# Designing a Three-Helix Minibinder for a 5'-Deoxynucleotidase

## The target and its site

The target is a 5'-deoxynucleotidase from Thermoprotei, an enzyme of a class that removes the phosphate from deoxynucleoside monophosphates. The sequence used here may be one domain of it.

Target sequence: MIWLRRVINLYNLVRTGWLLRGIPPSQAETVAQHTFLVAFTSLMISRDVISKGLSVDLGKVLSMALVHDIPEAVEGDIVKWVKDRVRGDVNKLDLEALSELGLNDLKDLMLELNSEGSVEALIVKICDNLATYIQGRVYYELGFKEVNDILEGSLSSINEYVRKLPKGYNEIVKNIVNKVIRSLSDGSKE

The binder is a 63-residue minibinder with three helices.

Starting binder sequence: MKLKDFKQFKELHQMIYQAAKNGGSKAEMARMYLEFLKKYKKFFSEKDFEEIKKELEKLIKKN

Predicted structure:
């Protein structure tokens, strides 16, 4: 299993965007920590959507969330707004990274995620940005005010992905996300 | 861009991480990132590269 030793390196791969905003390495979120928060928020939002009568495949959501940054074990952490602007087929590079890790059976899942080809993929994309926003709010409240551009970018991306959700889903997900964001600002809501 | 080009971002990450551990300023790290990206300018449209450059220059200027 060639992925075993390489994937665990995500425990030590700090996210570059935080370092560039002055977060000390000892406090900088790793890719593995980010992935946990993406998976957890994806689960909670999906369960809320289901509770309101709409269909979400929880197994797919959790699988996408856990896998979404696995290619970084090969590629390294590249700040999102740089990676988003690279010309060429970045999805192909993620699939090649999975190949190098011996994870070819995850390629279809990655392709669906990167093409935004389902409600599940869009939920994970939203939660990827929401997880970044949550971590950034923690840093902001600790006094690291320079993360503010990451907060703004994350909110912009969330709004963009919410607009892509099917009608019905987008209203529910928007309301849940707004509750999370308000809870971070209020401090008295748990 | 090929997978080998992305793997060089791992080297960039290591350089930035070490600079941060050694007390390097945000400006120094952002400058390192920008100089690295200039080698890969052809992988960005002119508009996109200018946007990236502008954002990194803001980080350089803050320190």
């Amino acid at each position: 299993m060639i992925w075993l030793r390489r994937v665990i390196n995500l425990y030590n791969l700090v996210r570059t965007g935080w370092l560039l905003r002055g977060i000390p390495p000892s406090q900088a979120e790793t890719v593995a920590q980010h992935t946990f928060l993406v998976a957890f928020t994806s689960l909670m939002i999906s369960r809320d959507v289901i509770s309101k009568g709409l269909s979400v495949d929880l197994g797919k959501v959790l699988s996408m969330a856990l896998v979404h940054d696995i290619p970084e074990a090969v590629e390294g952490d590249i700040v999102k707004w740089v990676k988003d602007r690279v010309r060429g087929d970045v999805n192909k590079l993620d699939l090649e990274a999975l190949s190098e890790l011996g994870l070819n059976d995850l390629k279809d899942l990655m392709l669906e995620l990167n093409s935004e080809g389902s409600v599940e993929a869009l939920i994970v994309k939203i939660c990827d940005n929401l997880a970044t926003y949550i971590q950034g709010r923690v840093y902001y409240e600790l006094g690291f005010k320079e993360v503010n551009d990451i907060l703004e970018g994350s909110l912009s991306s969330i709004n963009e992905y919410v607009r892509k959700l099917p009608k019905g889903y987008n209203e529910i997900v928007k309301n849940i996300v707004n509750k999370v964001i308000r809870s971070l600002s209020d401090g008295s809501k748990e | 861009m090929k997978l080998k080009d992305f793997k060089q971002f791992k080297e960039l990450h290591q350089m930035i991480y070490q600079a941060a551990k050694n007390g390097g300023s945000k400006a120094e790290m952002a400058r390192m990132y920008l100089e690295f990206l200039k080698k890969y300018k052809k992988f960005f449209s002119e508009k996109d590269f200018e946007e990236i450059k502008k954002e990194l220059e803001k980080l350089i200027k803050k320190n």

Everything below, structures and outcomes alike, is computed by a model that scores the interface; nothing has been measured, and whether any of these designs binds is unknown.

The target's site mixes greasy and charged surface. Nonpolar target residues L13, V14, L19, L20 and P25 lie along one stretch, and I78, V79, W81, V82 and V86 along another. Around them sit basic residues (R6, R21, R85, R87) and acidic ones (E75, E96, E100, E146, D149). In the starting model, binder helix 1 runs past E100, I78 and P25, helix 2 faces L20 and V79, and helix 3 covers W81 and R85. Each mutant below is built on the template, meaning the best design so far.

## The start of helix 1 and the R87 corner

The first mutant combines F6M in helix 1 with K42N near the end of helix 2. It scores above the starting design and becomes the template. Binder F6 touches target E75, I78, K83 and L93; M6 keeps only E75 and I78. At position 42, a lysine that hardly meets R87 gives way to an asparagine whose backbone hydrogen-bonds to that arginine. Methionine is still nonpolar, which probably lets it suit I78, but the two mutations are not separated.

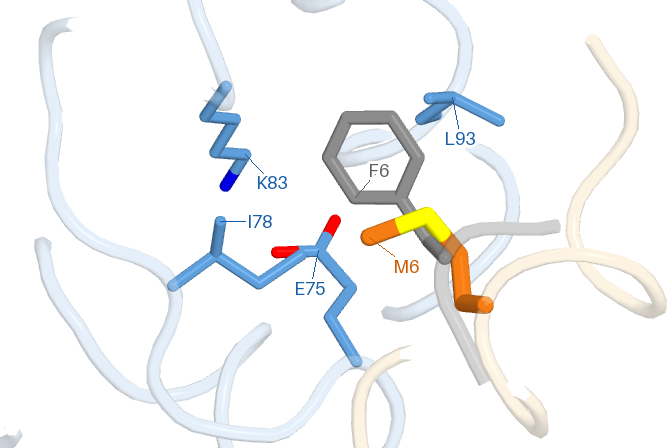
F6M, with the old side chain in gray, the new one in orange and target residues E75, I78, K83 and L93 in blue. Each close-up shows one of several predicted models, with close polar atoms joined by dashes; the description keeps to bonds found in a majority of the models.

A30V + D48E comes next, in helix 2 and at the start of helix 3. This mutant scores far below the template, which stays. In the template, A30 lies lightly against target L20, and D48 rests on R85. The model cannot place the mutant with confidence, so its new contacts are unreadable. Glutamate keeps the negative charge of aspartate, and valine stays nonpolar, so the contacts leave the size of the drop unexplained.

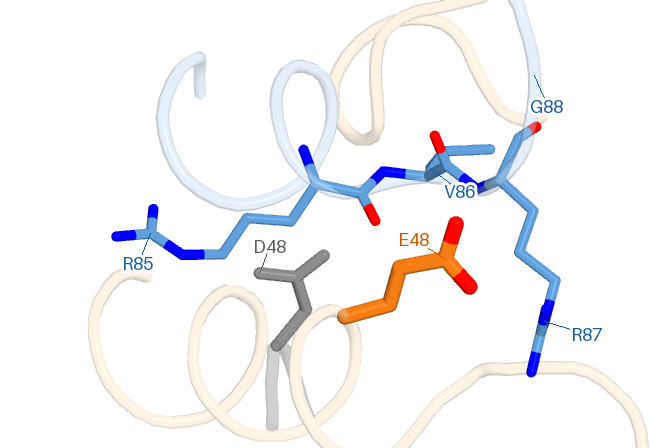
D48E, laid onto the earlier design's pose, near target residues R85, V86, R87 and G88.

S45N changes a single residue, in the loop between helices 2 and 3. The mutant ranks far lower, and the template is kept. S45 has only a slight contact with target R87, and the asparagine version has no trustworthy placement. So small a contact does not account for so large a fall. Because the mutation is alone, though, the result does belong to position 45.

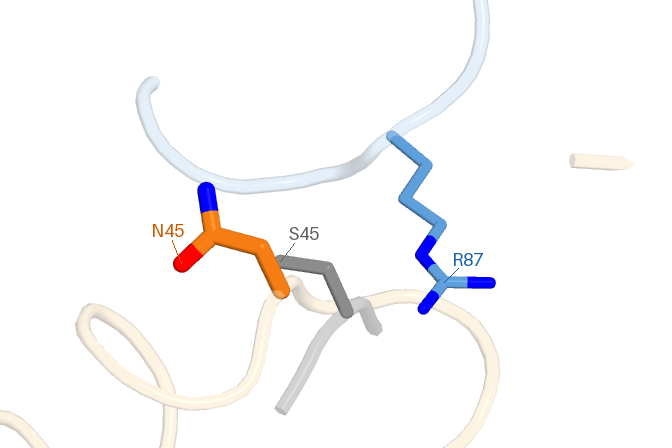
S45N, beside target residue R87.

## Along helix 1

I16L + D48V pairs the middle of helix 1 with the start of helix 3. It scores far below the template, which carries on unchanged. I16 sits against target L19, while D48 lies on R85; neither replacement can be followed in a reliable model. Leucine is as greasy as isoleucine, so the more obvious loss is the negative charge beside R85. That is an inference, since the pair is tested only together.

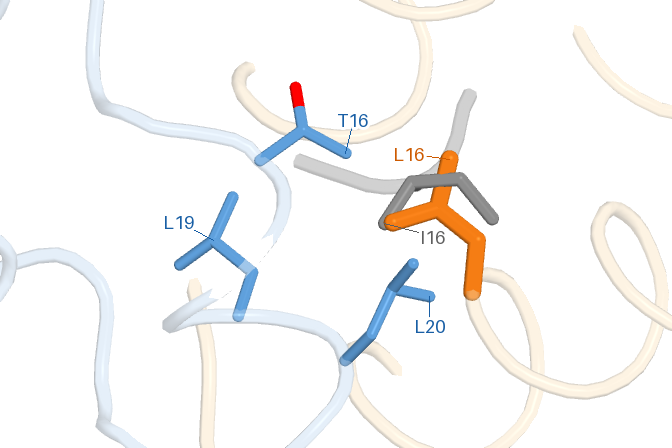
I16L, near target residues T16, L19 and L20.

The next mutant carries four mutations, L3F + F9L + E51D + K62L. It falls far below the template and is set aside. L3 nestles among target V74, E96, A97 and E100, F9 covers I78, and E51 forms a salt bridge with R85; K62 has no steady partner. The mutant's pose is too uncertain to read. A bulkier side chain at position 3 may crowd its pocket, but four simultaneous mutations leave the cause open.

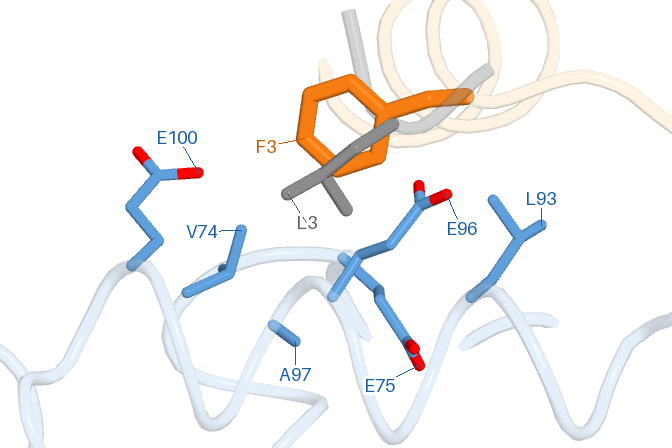
L3F, near target residues V74, E75, L93, E96, A97 and E100.

H13N is a lone mutation in the middle of helix 1. It scores above the template and takes its place. The H13 side chain touches L13 and V14 and hydrogen-bonds to the backbone of V14. N13 keeps L13, moves to D77, and hydrogen-bonds to both T16 and the backbone of D77. A compact polar side chain with more hydrogen bonds is a reasonable explanation. Elsewhere, D48 now forms a salt bridge with R85, while M6 loses I78.

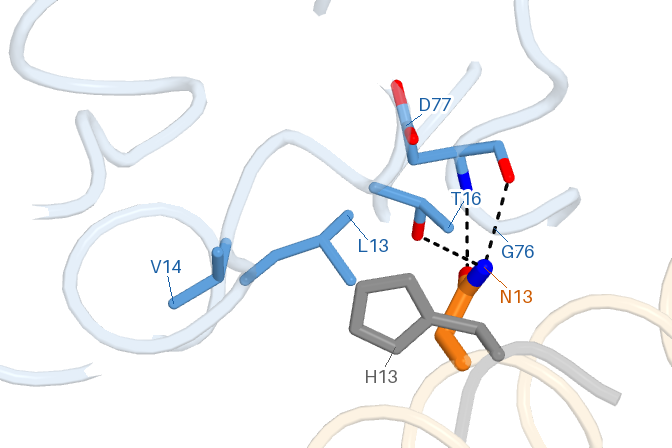
H13N, near target residues L13, V14, T16, G76 and D77.

Y17M + N42D returns to helix 1 and to the R87 corner. This mutant ranks lower than the template, though not drastically, and is not adopted. Y17 and M17 both rest on target V14 and P25, and residue 42 grazes R87 before and after. With the contact list nearly the same, the loss of an aromatic ring against proline is a plausible cost, but N42D could share the blame.

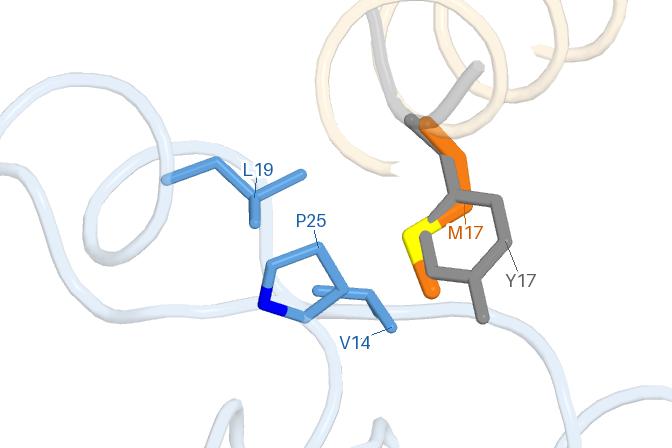
Y17M, near target residues V14, L19 and P25.

## Around P25, L19 and R85

A20S + E51R touches the end of helix 1 and the middle of helix 3. The mutant scores far below the template, which remains in use. A20 packs against target P25, and E51 holds R85 through a salt bridge. The model offers no dependable pose for the replacements. Putting arginine where an acid faces R85 sets two positive charges together, a likely source of trouble, though A20S is not tested apart from it.

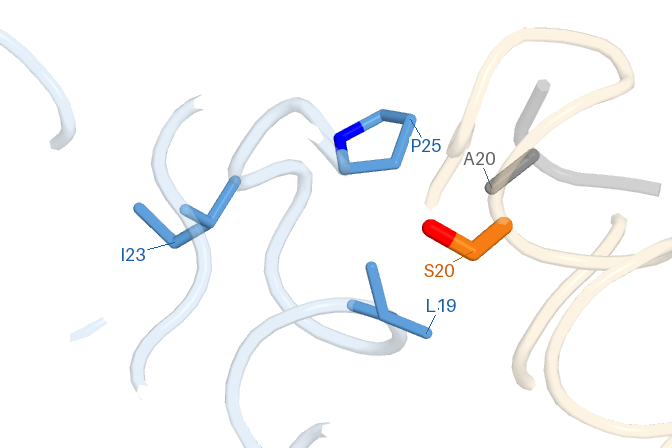
A20S, laid onto the earlier design's pose, near target residues L19, I23 and P25.

M29K is a single mutation near the start of helix 2. It ranks far below the template, so M29 stays. The methionine lies on target L19; where the lysine would go is not confidently modelled. Swapping a nonpolar side chain for a charged one beside leucine probably costs something in this setting.

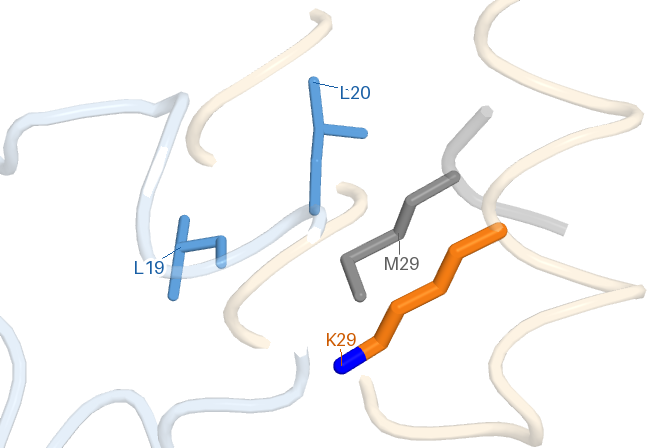
M29K, laid onto the earlier design's pose, near target residues L19 and L20.

D48N + I52T alters two neighbors on helix 3. It scores far below the template, and nothing is carried forward. D48 both touches R85 and forms a salt bridge with it, while I52 spans W81, V82 and R85. Neither new residue has a reliable pose. Threonine is smaller and more polar than isoleucine, so a weaker fit to W81 and V82 is likely, with the lost charge at 48 as a second candidate.

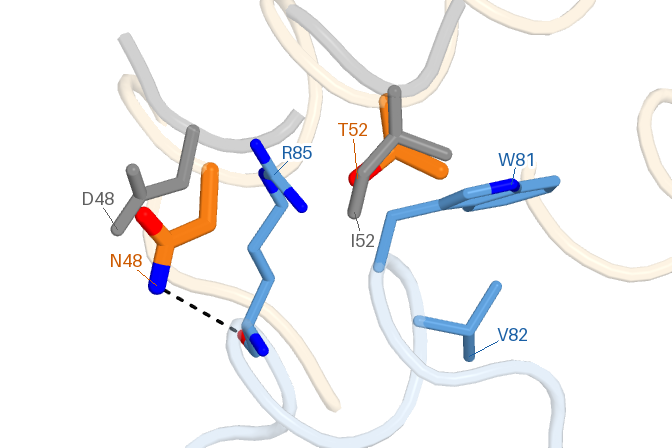
I52T and D48N, near target residues W81, V82 and R85.

K7L + Y17R + D48S + E55R spreads over helices 1 and 3. The mutant falls far below the template and is dropped, yet its pose can be read. L7 loses the salt bridge with E100 and hardly meets V74. R17 leaves P25, keeps V14, and hydrogen-bonds to the backbone of N12. S48 still touches R85 but without a salt bridge, and R55 stays on W81 while sitting near R85. That added positive charge beside R85 is a probable cost, one among several.

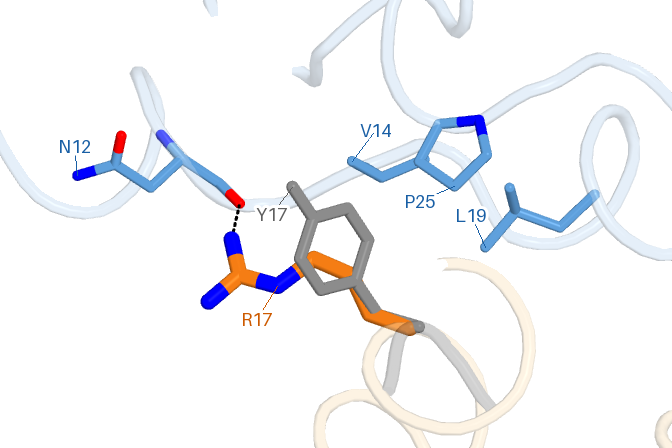
Y17R, near target residues N12, V14, L19 and P25.

## The face of helix 2

K26S + M29K + A30L + D48G places three mutations at the start of helix 2 and one at the start of helix 3. It scores above the template and becomes the new one. K26 gives up its salt bridge with target E146, but S26 hydrogen-bonds to E146 and to the backbone of G22. K29 trades packing on L19 for a hydrogen bond to its backbone, L30 settles on L20, and G48 keeps only a light contact with R85. K7 loses its salt bridge with E100. The larger nonpolar side chain against L20 may help. M29K did badly alone, so its effect seems to depend on its surroundings.

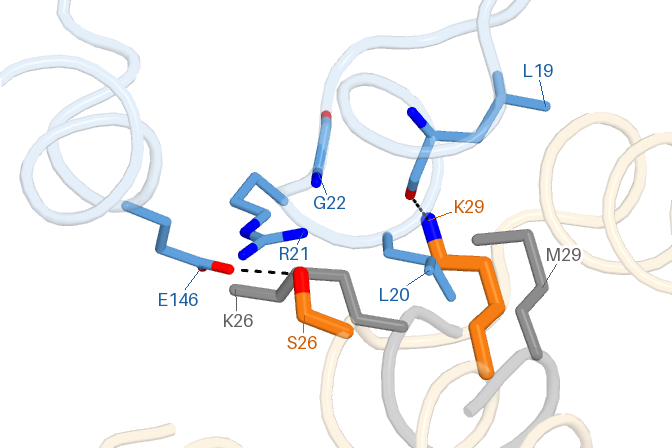
K26S and M29K, near target residues L19, L20, R21, G22 and E146.

## F44, F9 and the far end of helix 3

F44Y + L59K joins the loop before helix 3 to that helix's far end. This mutant scores far below the template, which is retained. F44 fills a space between V82, R85 and V86, and L59 lies on D149. The mutant's contacts cannot be trusted. Tyrosine brings a polar group to a mostly greasy spot, a possible cost, but L59K changes at the same time.

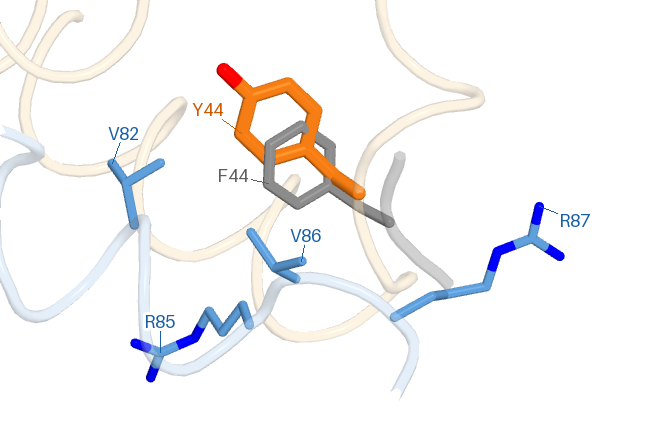
F44Y, laid onto the earlier design's pose, near target residues V82, R85, V86 and R87.

F9V + L59M pairs helix 1 with the same end of helix 3. It scores below the template, by a moderate margin, and is not kept. V9 still meets I78 and adds G76; M59 leaves D149 for R21 and W81. I16 loses T16, although L3 and M6 both gain L93. Valine offers less nonpolar surface than phenylalanine, which may matter, but several contacts improve, so the explanation is incomplete.

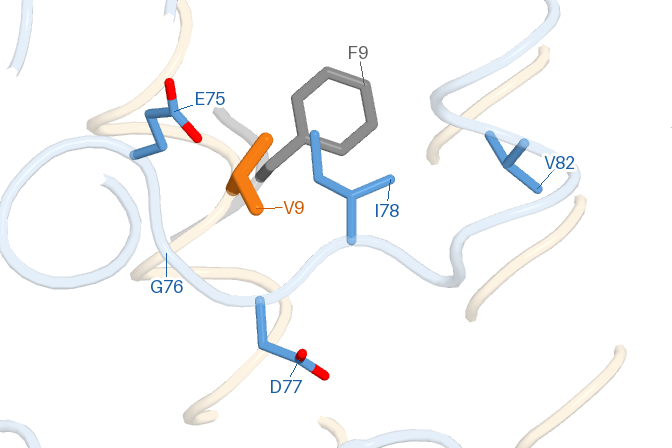
F9V, near target residues E75, G76, D77, I78 and V82.

Q8K + N63S changes helix 1 and the binder's last residue. The mutant scores above the template and replaces it. Residue 8 has no steady target contact before or after, and S63 lets go of E146. Elsewhere M6 gains L93 and K7 regains its salt bridge with E100, though it also sits near the like-charged R6. The mutated residues themselves do not explain the rise.

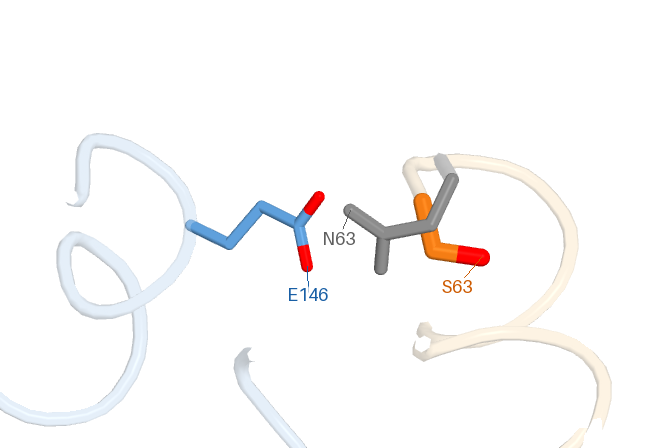
N63S, near target residue E146.

## Helix 2 against L19, L20 and V79

L3V + K29Y + L30E + Y33H changes one residue of helix 1 and three of helix 2. It ranks far below the template, which stands. L3 rests on V74, E96 and A97; K29 hydrogen-bonds to the backbone of L19; L30 covers L20; and Y33 touches T16, L20 and V79. No replacement is confidently placed. A negative charge facing L20 is a likely penalty, but the four mutations cannot be told apart.

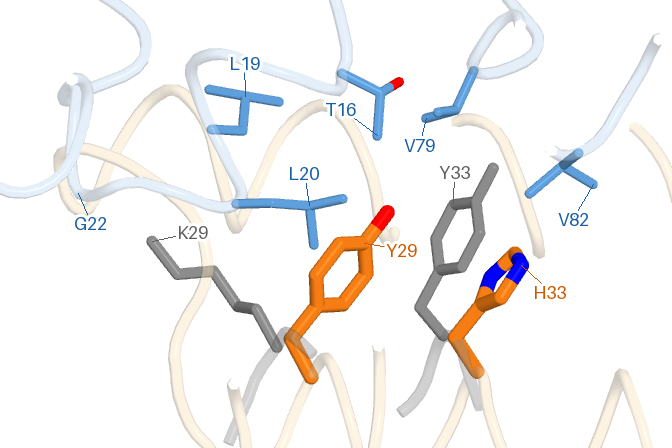
Y33H and K29Y, laid onto the earlier design's pose, near target residues T16, L19, L20, G22, V79 and V82.

The best design overall is therefore the Q8K + N63S mutant, with every mutation carried into it. It scores far above the starting design, and its predicted interface is confident.

Final binder sequence: MKLKDMKKFKELNQMIYQAAKNGGSSAEKLRMYLEFLKKYKNFFSEKGFEEIKKELEKLIKKS

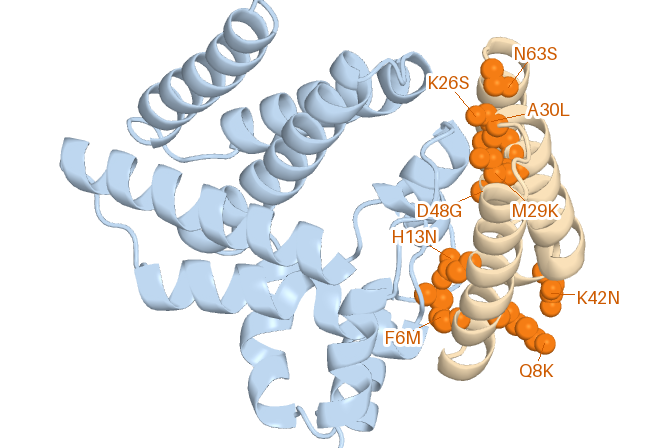
The whole final complex, with the target in pale blue, the binder in pale orange and the side chains that differ from the start as orange spheres.

## What this target wants from a binder

The predictions favor nonpolar side chains over the target's greasy stretches: L3 by V74, M6 and F9 by I78, I16 by L19 and L20, L30 on L20, F44 by V82 and V86, and I52 and L56 on W81. Aromatic residues look best kept at 17, by P25, and at 33, by L20 and V79. Most of these positions are tested only in combination, so they are leanings, not rules.

The clearest lesson is N13, a lone mutation that scores higher while hydrogen-bonding to T16 and D77. S45 also looks worth keeping, though its contacts do not say why. Near R85, the predictions favor an acid at 51, and mutants that bring in arginine at 51 or 55 do poorly. An acid at 48 seems dispensable, since G48 sits in the best design, although other replacements there appear only in failing combinations. At 26, a small polar serine can serve G22 and E146.

What to avoid, on this evidence, is charge facing L20 and extra positive charge by R85. Position 29 adds a caution: lysine there ranks far lower alone, yet belongs to the best design, so a mutation is best judged again when its neighbors change.